Substitutions in a minibinder directed against prefoldin subunit 1

The starting design was an 83-residue minibinder with two helices and many acidic residues. It had no reliably predicted position on its target, prefoldin subunit 1 from Baetidae. All structures and changes in binding described here were computed rather than measured.

Target sequence: MSGKVEIDVELKKAFIAQQQKLIETRQKLRLADVQIDALKLDIRRSELTDREMAALPDNTTVYESVGHAFFLESVEKVRKGLETKIKDSTEKIKKHETNKNYLERSLKDSENNLREMVQQRKEMA

Starting binder sequence: EEEEEEEDEEEEERRERIRRLFDELEELLDFNMAQLRKALEAEEEREEEDDDDDDDEDEELYRAFVQSVIAATKKFEEIFDEL

Backbone model:
Amino acid sequence: MSGKVEIDVELKKAFIAQQQKLIETRQKLRLADVQIDALKLDIRRSELTDREMAALPDNTTVYESVGHAFFLESVEKVRKGLETKIKDSTEKIKKHETNKNYLERSLKDSENNLREMVQQRKEMA
Amino acid sequence: EEEEEEEDEEEEERRERIRRLFDELEELLDFNMAQLRKALEAEEEREEEDDDDDDDEDEELYRAFVQSVIAATKKFEEIFDEL
């Protein structure tokens, strides 16, 4: 009698915890998508800016924002900075996509756990 | 004998209620996973075509998913209360 009650309490807690994990994992997937979209936009902005820099005369200097100030920079240096930004953002997207794959597997595991808990309780009835 | 028949009928009705509760819970879990699958498939399609209308559908799918998880949790608790 006492052991059966403790098993019921533990199973109920595990079910609730797994349901909370399911909600949290779905929220993390939505966040990853938002972050990927923001990074894709950053890449697109950098690509468009680089295209505009490529159209400038060879000896053009431009102002670059550094904190609260603008400094003169060569087009070549600005373009290199843009290339670095694109590379860094692309790497971050890859990390978020890898995290999404992990989270999707976690969701499948959570479903299996929930169905197993339901079956376990059903067999106890 | 009348009292014994009433007890047998009450017990059978209780067993049927419990069976229905498990069936309903399994249906809610199926619905949860179907909603999650829809949300994941919508995200894959959005990656190919970026459309503002998808934001409204994503929010509706998320709300439906959360509500179904809450409903499944309550149903599971009802099963424990019956037993």

Each variant was made from the parent, meaning the best binder design up to that point, and its substitutions were carried forward only where stated.

Leu25Arg put a charge into the first helix, at a leucine with no assignable contacts. Judged against the parent, it conferred diminished predicted binding. The variant could not be placed reliably either, so contacts offered no explanation.

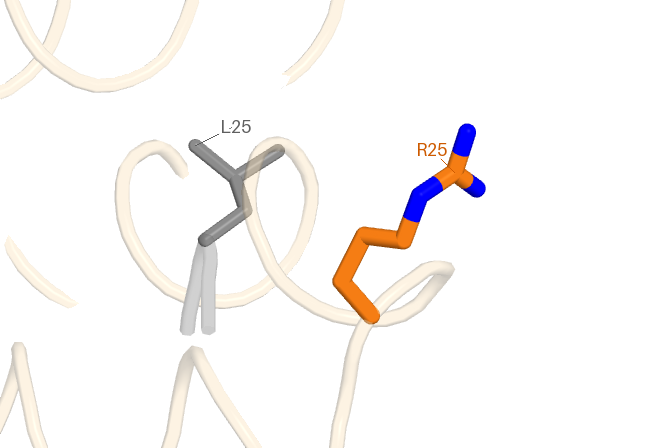
Leu25Arg, with the parent overlaid on the new pose, the old side chain gray and the new one orange; target residues, blue in close-ups, were too distant to draw. Dashes in these pictures mark polar contacts in a single prediction; the description keeps to bonds found in a majority of the models.

Leu25Lys and Phe76Leu altered one hydrophobic residue in each helix, neither with known partners. Per the model, the pair probably impaired recognition of the target, and the pose remained uncertain. Position 25 may tolerate positive charge poorly, although Phe76Leu could have contributed here.

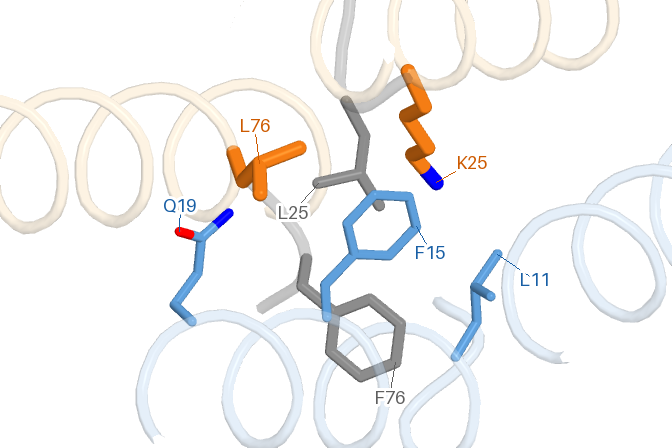
Leu25Lys and Phe76Leu, with the parent overlaid on the new pose, and target Leu11, Phe15 and Gln19.

Arg46Gln removed a charge late in the first helix, where the arginine's contacts were undefined. The prediction was no gain and no loss. Gln46 made no lasting contact with the target, consistent with a peripheral position.

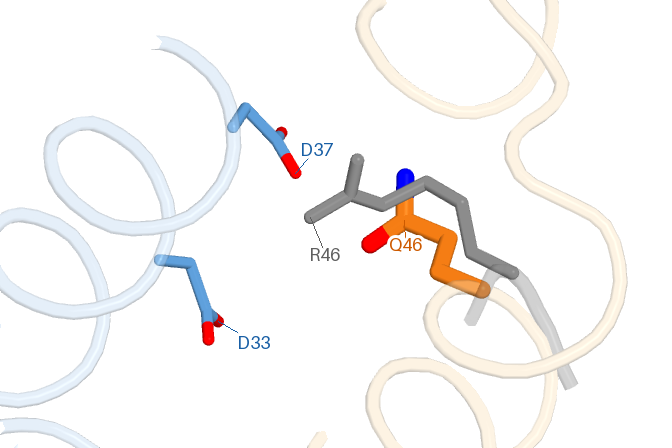
Arg46Gln with target Asp33 and Asp37.

Phe65Gly removed an aromatic side chain, its partners unknown, from the second helix. The variant was predicted to be less able to bind and had no settled pose. Lost hydrophobic surface or the tendency of glycine to loosen helices may have been responsible.

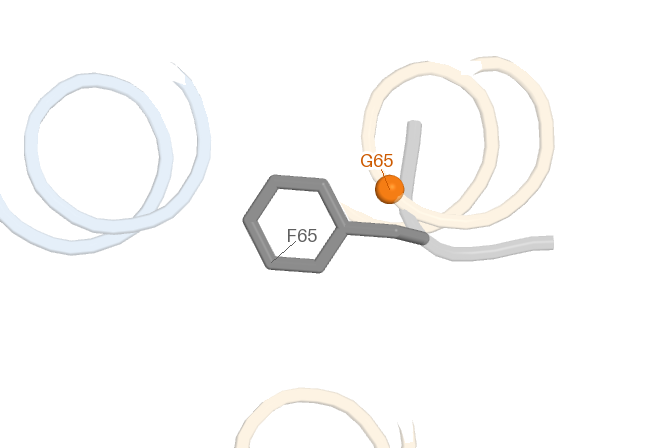
Phe65Gly, with the parent overlaid on the new pose and no target residue near enough to draw.

Glu26Asn replaced a first-helix acid, also without assignable contacts, with a shorter, neutral amide. Relative to the parent, it reduced computed binding. Placement was still unreliable, but the lost charge and asparagine's low helix propensity were both plausible causes.

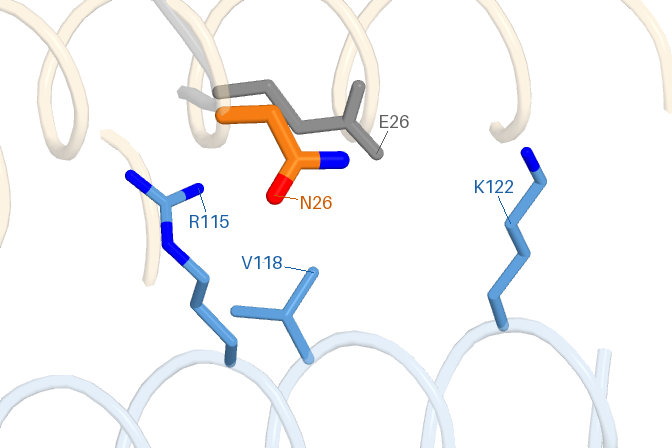
Glu26Asn with target Arg115, Val118 and Lys122.

Glu47Val introduced a small hydrophobic side chain late in the first helix, at a glutamate with no established partner. In the model it greatly enhanced recognition, and the variant became the parent. The binder now had a defined pose against helices from both ends of the target sequence. Val47 itself made no persistent target contact, so the gain was presumably indirect.

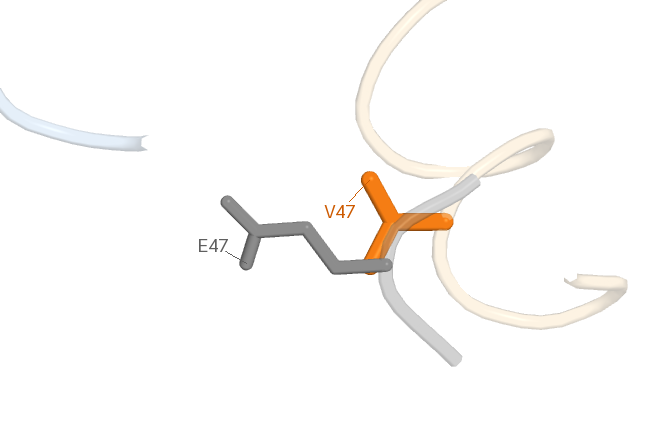
Glu47Val, with the previous parent overlaid on the new pose and no target residue near enough to draw.

Glu26Gln and Phe80Asp were made together. Glu26 had touched target Val118 and formed a salt bridge with target Lys122, while Phe80 had rested against target Asp8, Leu11 and Lys12. The variant was dropped, with far worse predicted binding. Gln26 lay against target Arg115 and made no salt bridge. Asp80 paired with target Lys12 and Arg121 but sat near the like charge of Asp8, and binder Phe22 lost target Leu11 and Val118. Repulsion, the missing Lys122 bridge and poorer packing could each have contributed.

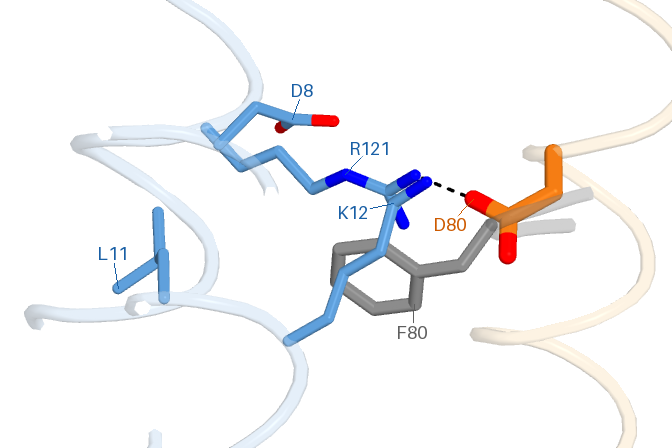
Phe80Asp with target Asp8, Leu11, Lys12 and Arg121.

Phe80Gly removed the same ring from target Asp8, Leu11 and Lys12 without adding charge. The binder was predicted to be about as able to bind as before. Gly80 only grazed target Arg121, and the pose shifted: binder Leu25, Met33 and Leu36 gained target Val118, Leu22 and Leu107, respectively, while losses included the salt bridge from binder Asp23 to target Lys122. The ring thus seemed dispensable, perhaps because new packing compensated.

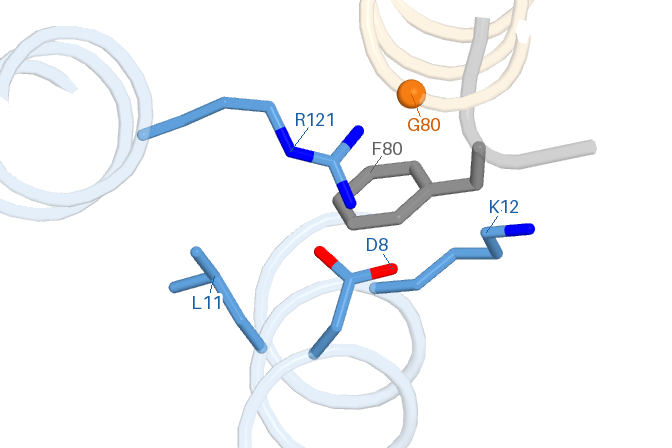
Phe80Gly with target Asp8, Leu11, Lys12 and Arg121.

Val69Ala shortened a second-helix residue that had nestled among target Gln19, Leu22 and Ile23, with a backbone hydrogen bond to Gln19. Compared with the parent, it conferred greatly diminished predicted binding. Ala69 retained only Ile23, and binder Thr73 also lost its hydrogen bond to target Gln19. Valine's branched bulk was probably needed to fill this largely hydrophobic patch and seat the helix.

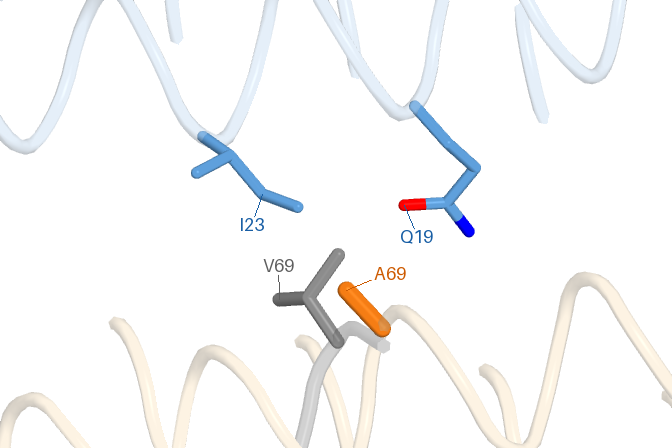
Val69Ala, with the parent overlaid on the new pose, and target Gln19 and Ile23.

Phe65Arg and Phe80Glu replaced two rings with charges. Phe65 had contacted target Leu22, Ile23 and Arg26, and Phe80 the patch around target Asp8. Per the model, recognition was severely impaired, and the binder could no longer be placed reliably. Each new residue may have met a like charge, target Arg26 or Asp8, but their effects were not separated. Since glycine was tolerated at position 80, an added acid there was more suspect than the missing ring.

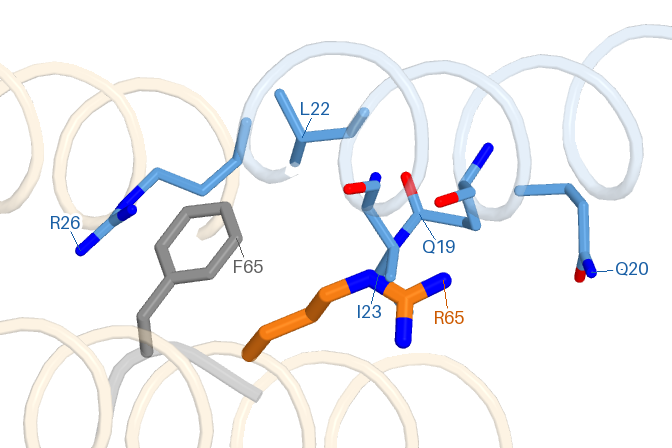
Phe65Arg, with the variant overlaid on the parent's pose, and target Gln19, Gln20, Leu22, Ile23 and Arg26.

Asp30Glu was combined with Asn32Gly. Asp30 had formed a salt bridge with target Arg115 close to the like-charged Glu111, and Asn32 had hydrogen-bonded to target Gln19 and touched Leu22. This variant was dropped for worse computed binding. Glu30 kept the bridge, Gly32 had no stable contact, and the pose shifted, parting binder Leu29 from target Leu114 and Arg115 while adding contacts elsewhere. The lost hydrogen bond and glycine's flexibility were plausible causes, though neither substitution was tested alone.

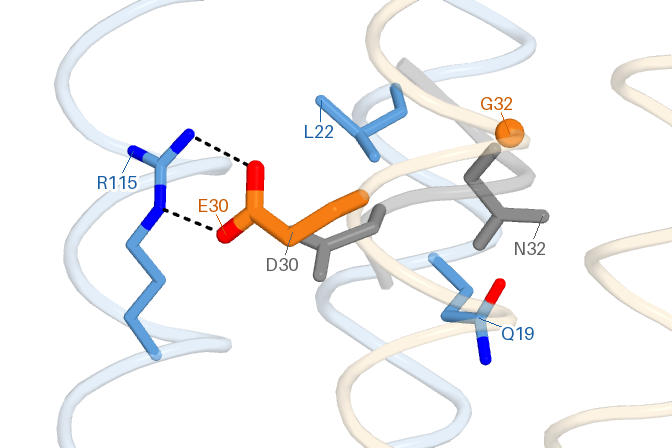
Asp30Glu and Asn32Gly with target Gln19, Leu22 and Arg115.

Leu83Lys changed the binder's terminal residue, which had only brushed target Asp8. It was expected to leave the binder less able to bind. Lys83 formed no steady contact with that acid or any other target residue, and target Leu11 exchanged binder Phe22 for Phe76. These small changes did not clearly explain the result.

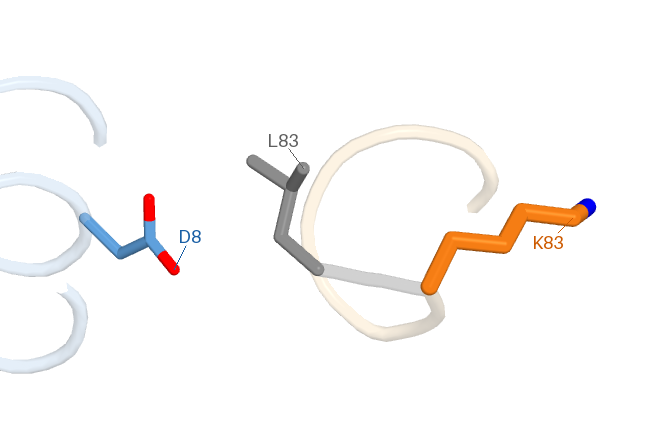
Leu83Lys with target Asp8.

Ala39Leu and Phe76Ile changed an alanine beside target Arg26 and a ring lying against target Lys12, Phe15 and Ile16. Judged against the parent, they conferred improved predicted binding, and both were carried forward with Val47. Leu39 still touched target Arg26, and Ile76 contacted target Phe15 and Gln19. Binder Met33 replaced Asn32 against target Leu22, while binder Leu29 lost target Phe15 and binder Glu43 lost its bridge to target Arg30. Leucine may have covered the arginine's aliphatic stem better, or isoleucine fitted better beside Phe15; neither could be credited alone.

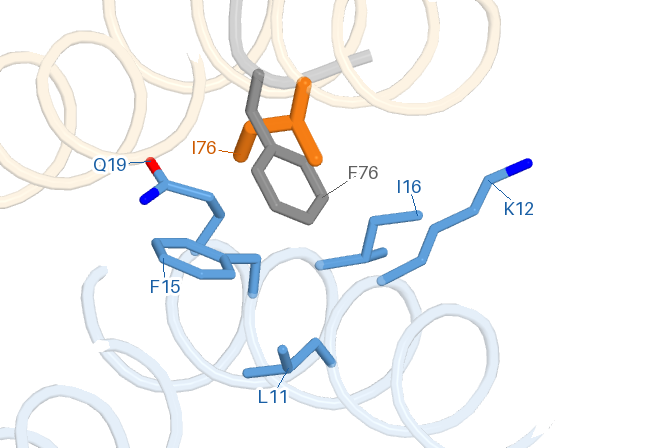
Phe76Ile with target Leu11, Lys12, Phe15, Ile16 and Gln19.

Phe22Tyr added a hydroxyl to a ring surrounded by target Leu11, Val118, Arg121 and Lys122. Per the model, it probably left recognition intact. Tyr22 kept those neighbors and hydrogen-bonded to target Asp8, which lost contact with binder Phe80. The new bond may merely have repaid the cost of taking the hydroxyl out of water.

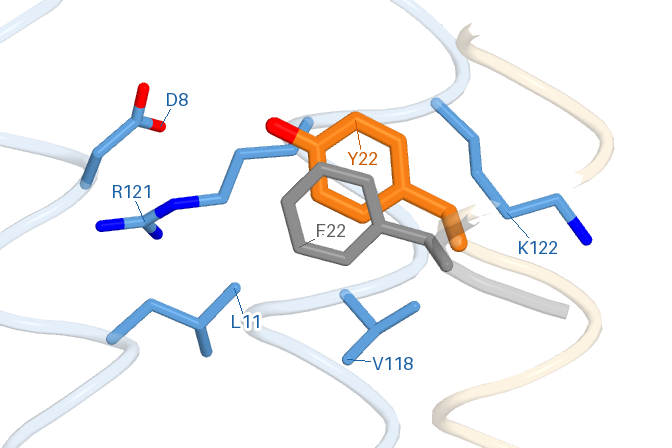
Phe22Tyr with target Asp8, Leu11, Val118, Arg121 and Lys122.

Glu26Ile and Thr73Met made two polar positions hydrophobic. In this parent, Glu26 had formed salt bridges with target Arg115 and Lys122 and touched Val118, while Thr73 had touched target Ile16. Computed binding showed neither gain nor loss. Ile26 lay against target Arg115 and Val118, and Met73 reached target Ile16 and Gln19. Added packing may have offset the lost bridges, suggesting that charge at position 26 was not essential.

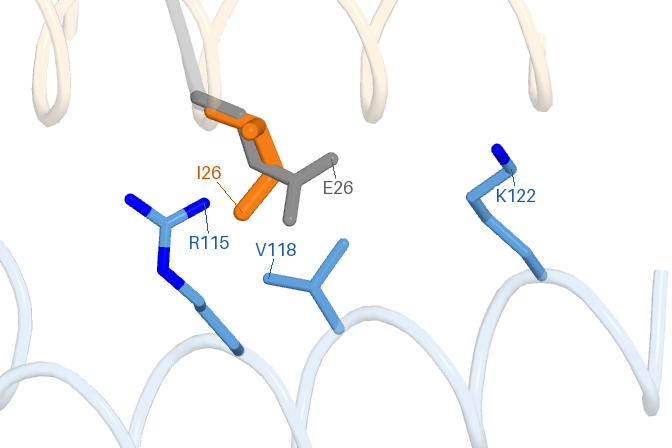
Glu26Ile with target Arg115, Val118 and Lys122.

Arg19Met removed the charge from a residue lying alongside target Lys122. The variant was predicted to be just as able to bind. Met19 kept that contact, which probably depended on a long side chain more than on charge.

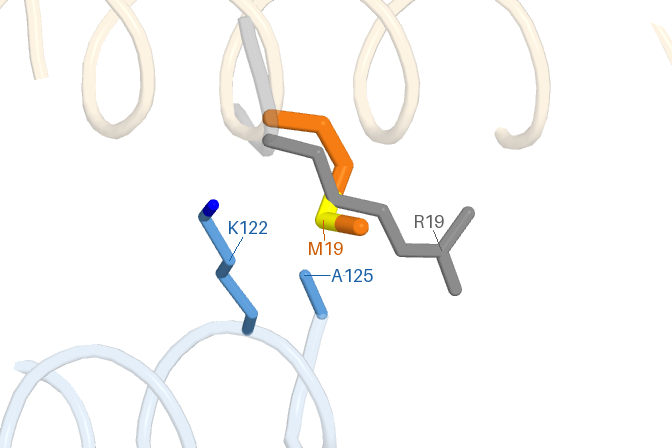
Arg19Met with target Lys122 and Ala125.

Glu43Asp shortened an acid that had formed a salt bridge with target Arg26. Against the parent, it conferred no appreciable change in modelled binding. Asp43 paired with both target Arg26 and Arg30, but the extra bridge may have been worth little in competition with water.

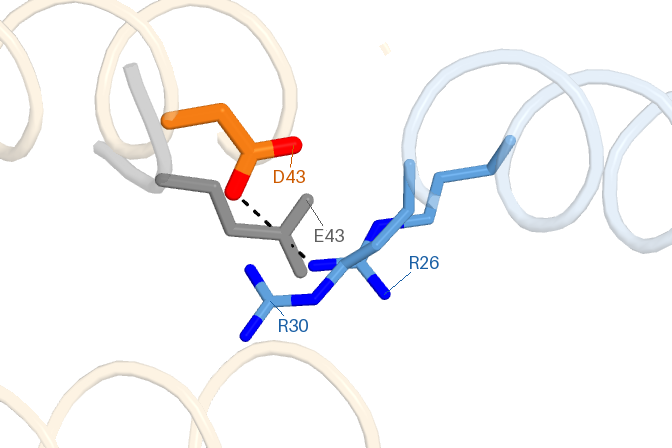
Glu43Asp with target Arg26 and Arg30.

The best design overall carried Ala39Leu, Glu47Val and Phe76Ile. It had a confidently modelled interface and was predicted to bind far better than the starting design.

Final binder sequence: EEEEEEEDEEEEERRERIRRLFDELEELLDFNMAQLRKLLEAEEERVEEDDDDDDDEDEELYRAFVQSVIAATKKIEEIFDEL

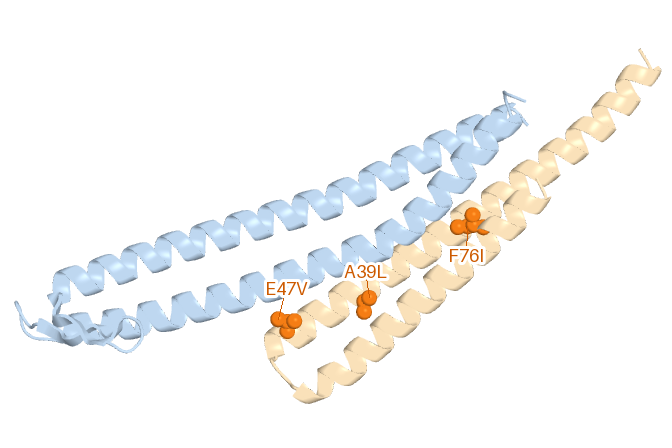
The final complex, with the target pale blue, the binder pale orange and side chains differing from the start as orange spheres.

Taken together, the predictions favored a hydrophobic face spread over both binder helices. Binder Phe65 and Val69 covered the patch around target Leu22 and Ile23, and both appeared to need their bulk. An aromatic ring at binder position 22 suited target Leu11 and Val118, and binder Leu25, Met33 and Leu36 extended the face over target Phe15, Leu22 and Leu107. Binder Leu39 and Ile76 were favored as a pair, and Val47 despite making no steady contact. Polar partners completed the interface: binder Asn32 met target Gln19, and binder acids at 23, 26, 30 and 43 met target Lys122, Arg115 and Arg26, although an extra salt bridge or hydrogen bond brought no predicted gain. The predictions disfavored shrinking binder positions 65 or 69, positive charge at 25 or 83, and asparagine at 26. On evidence from paired substitutions only, they also disfavored glycine at 32, arginine at 65 and an acid at 80, near target Asp8.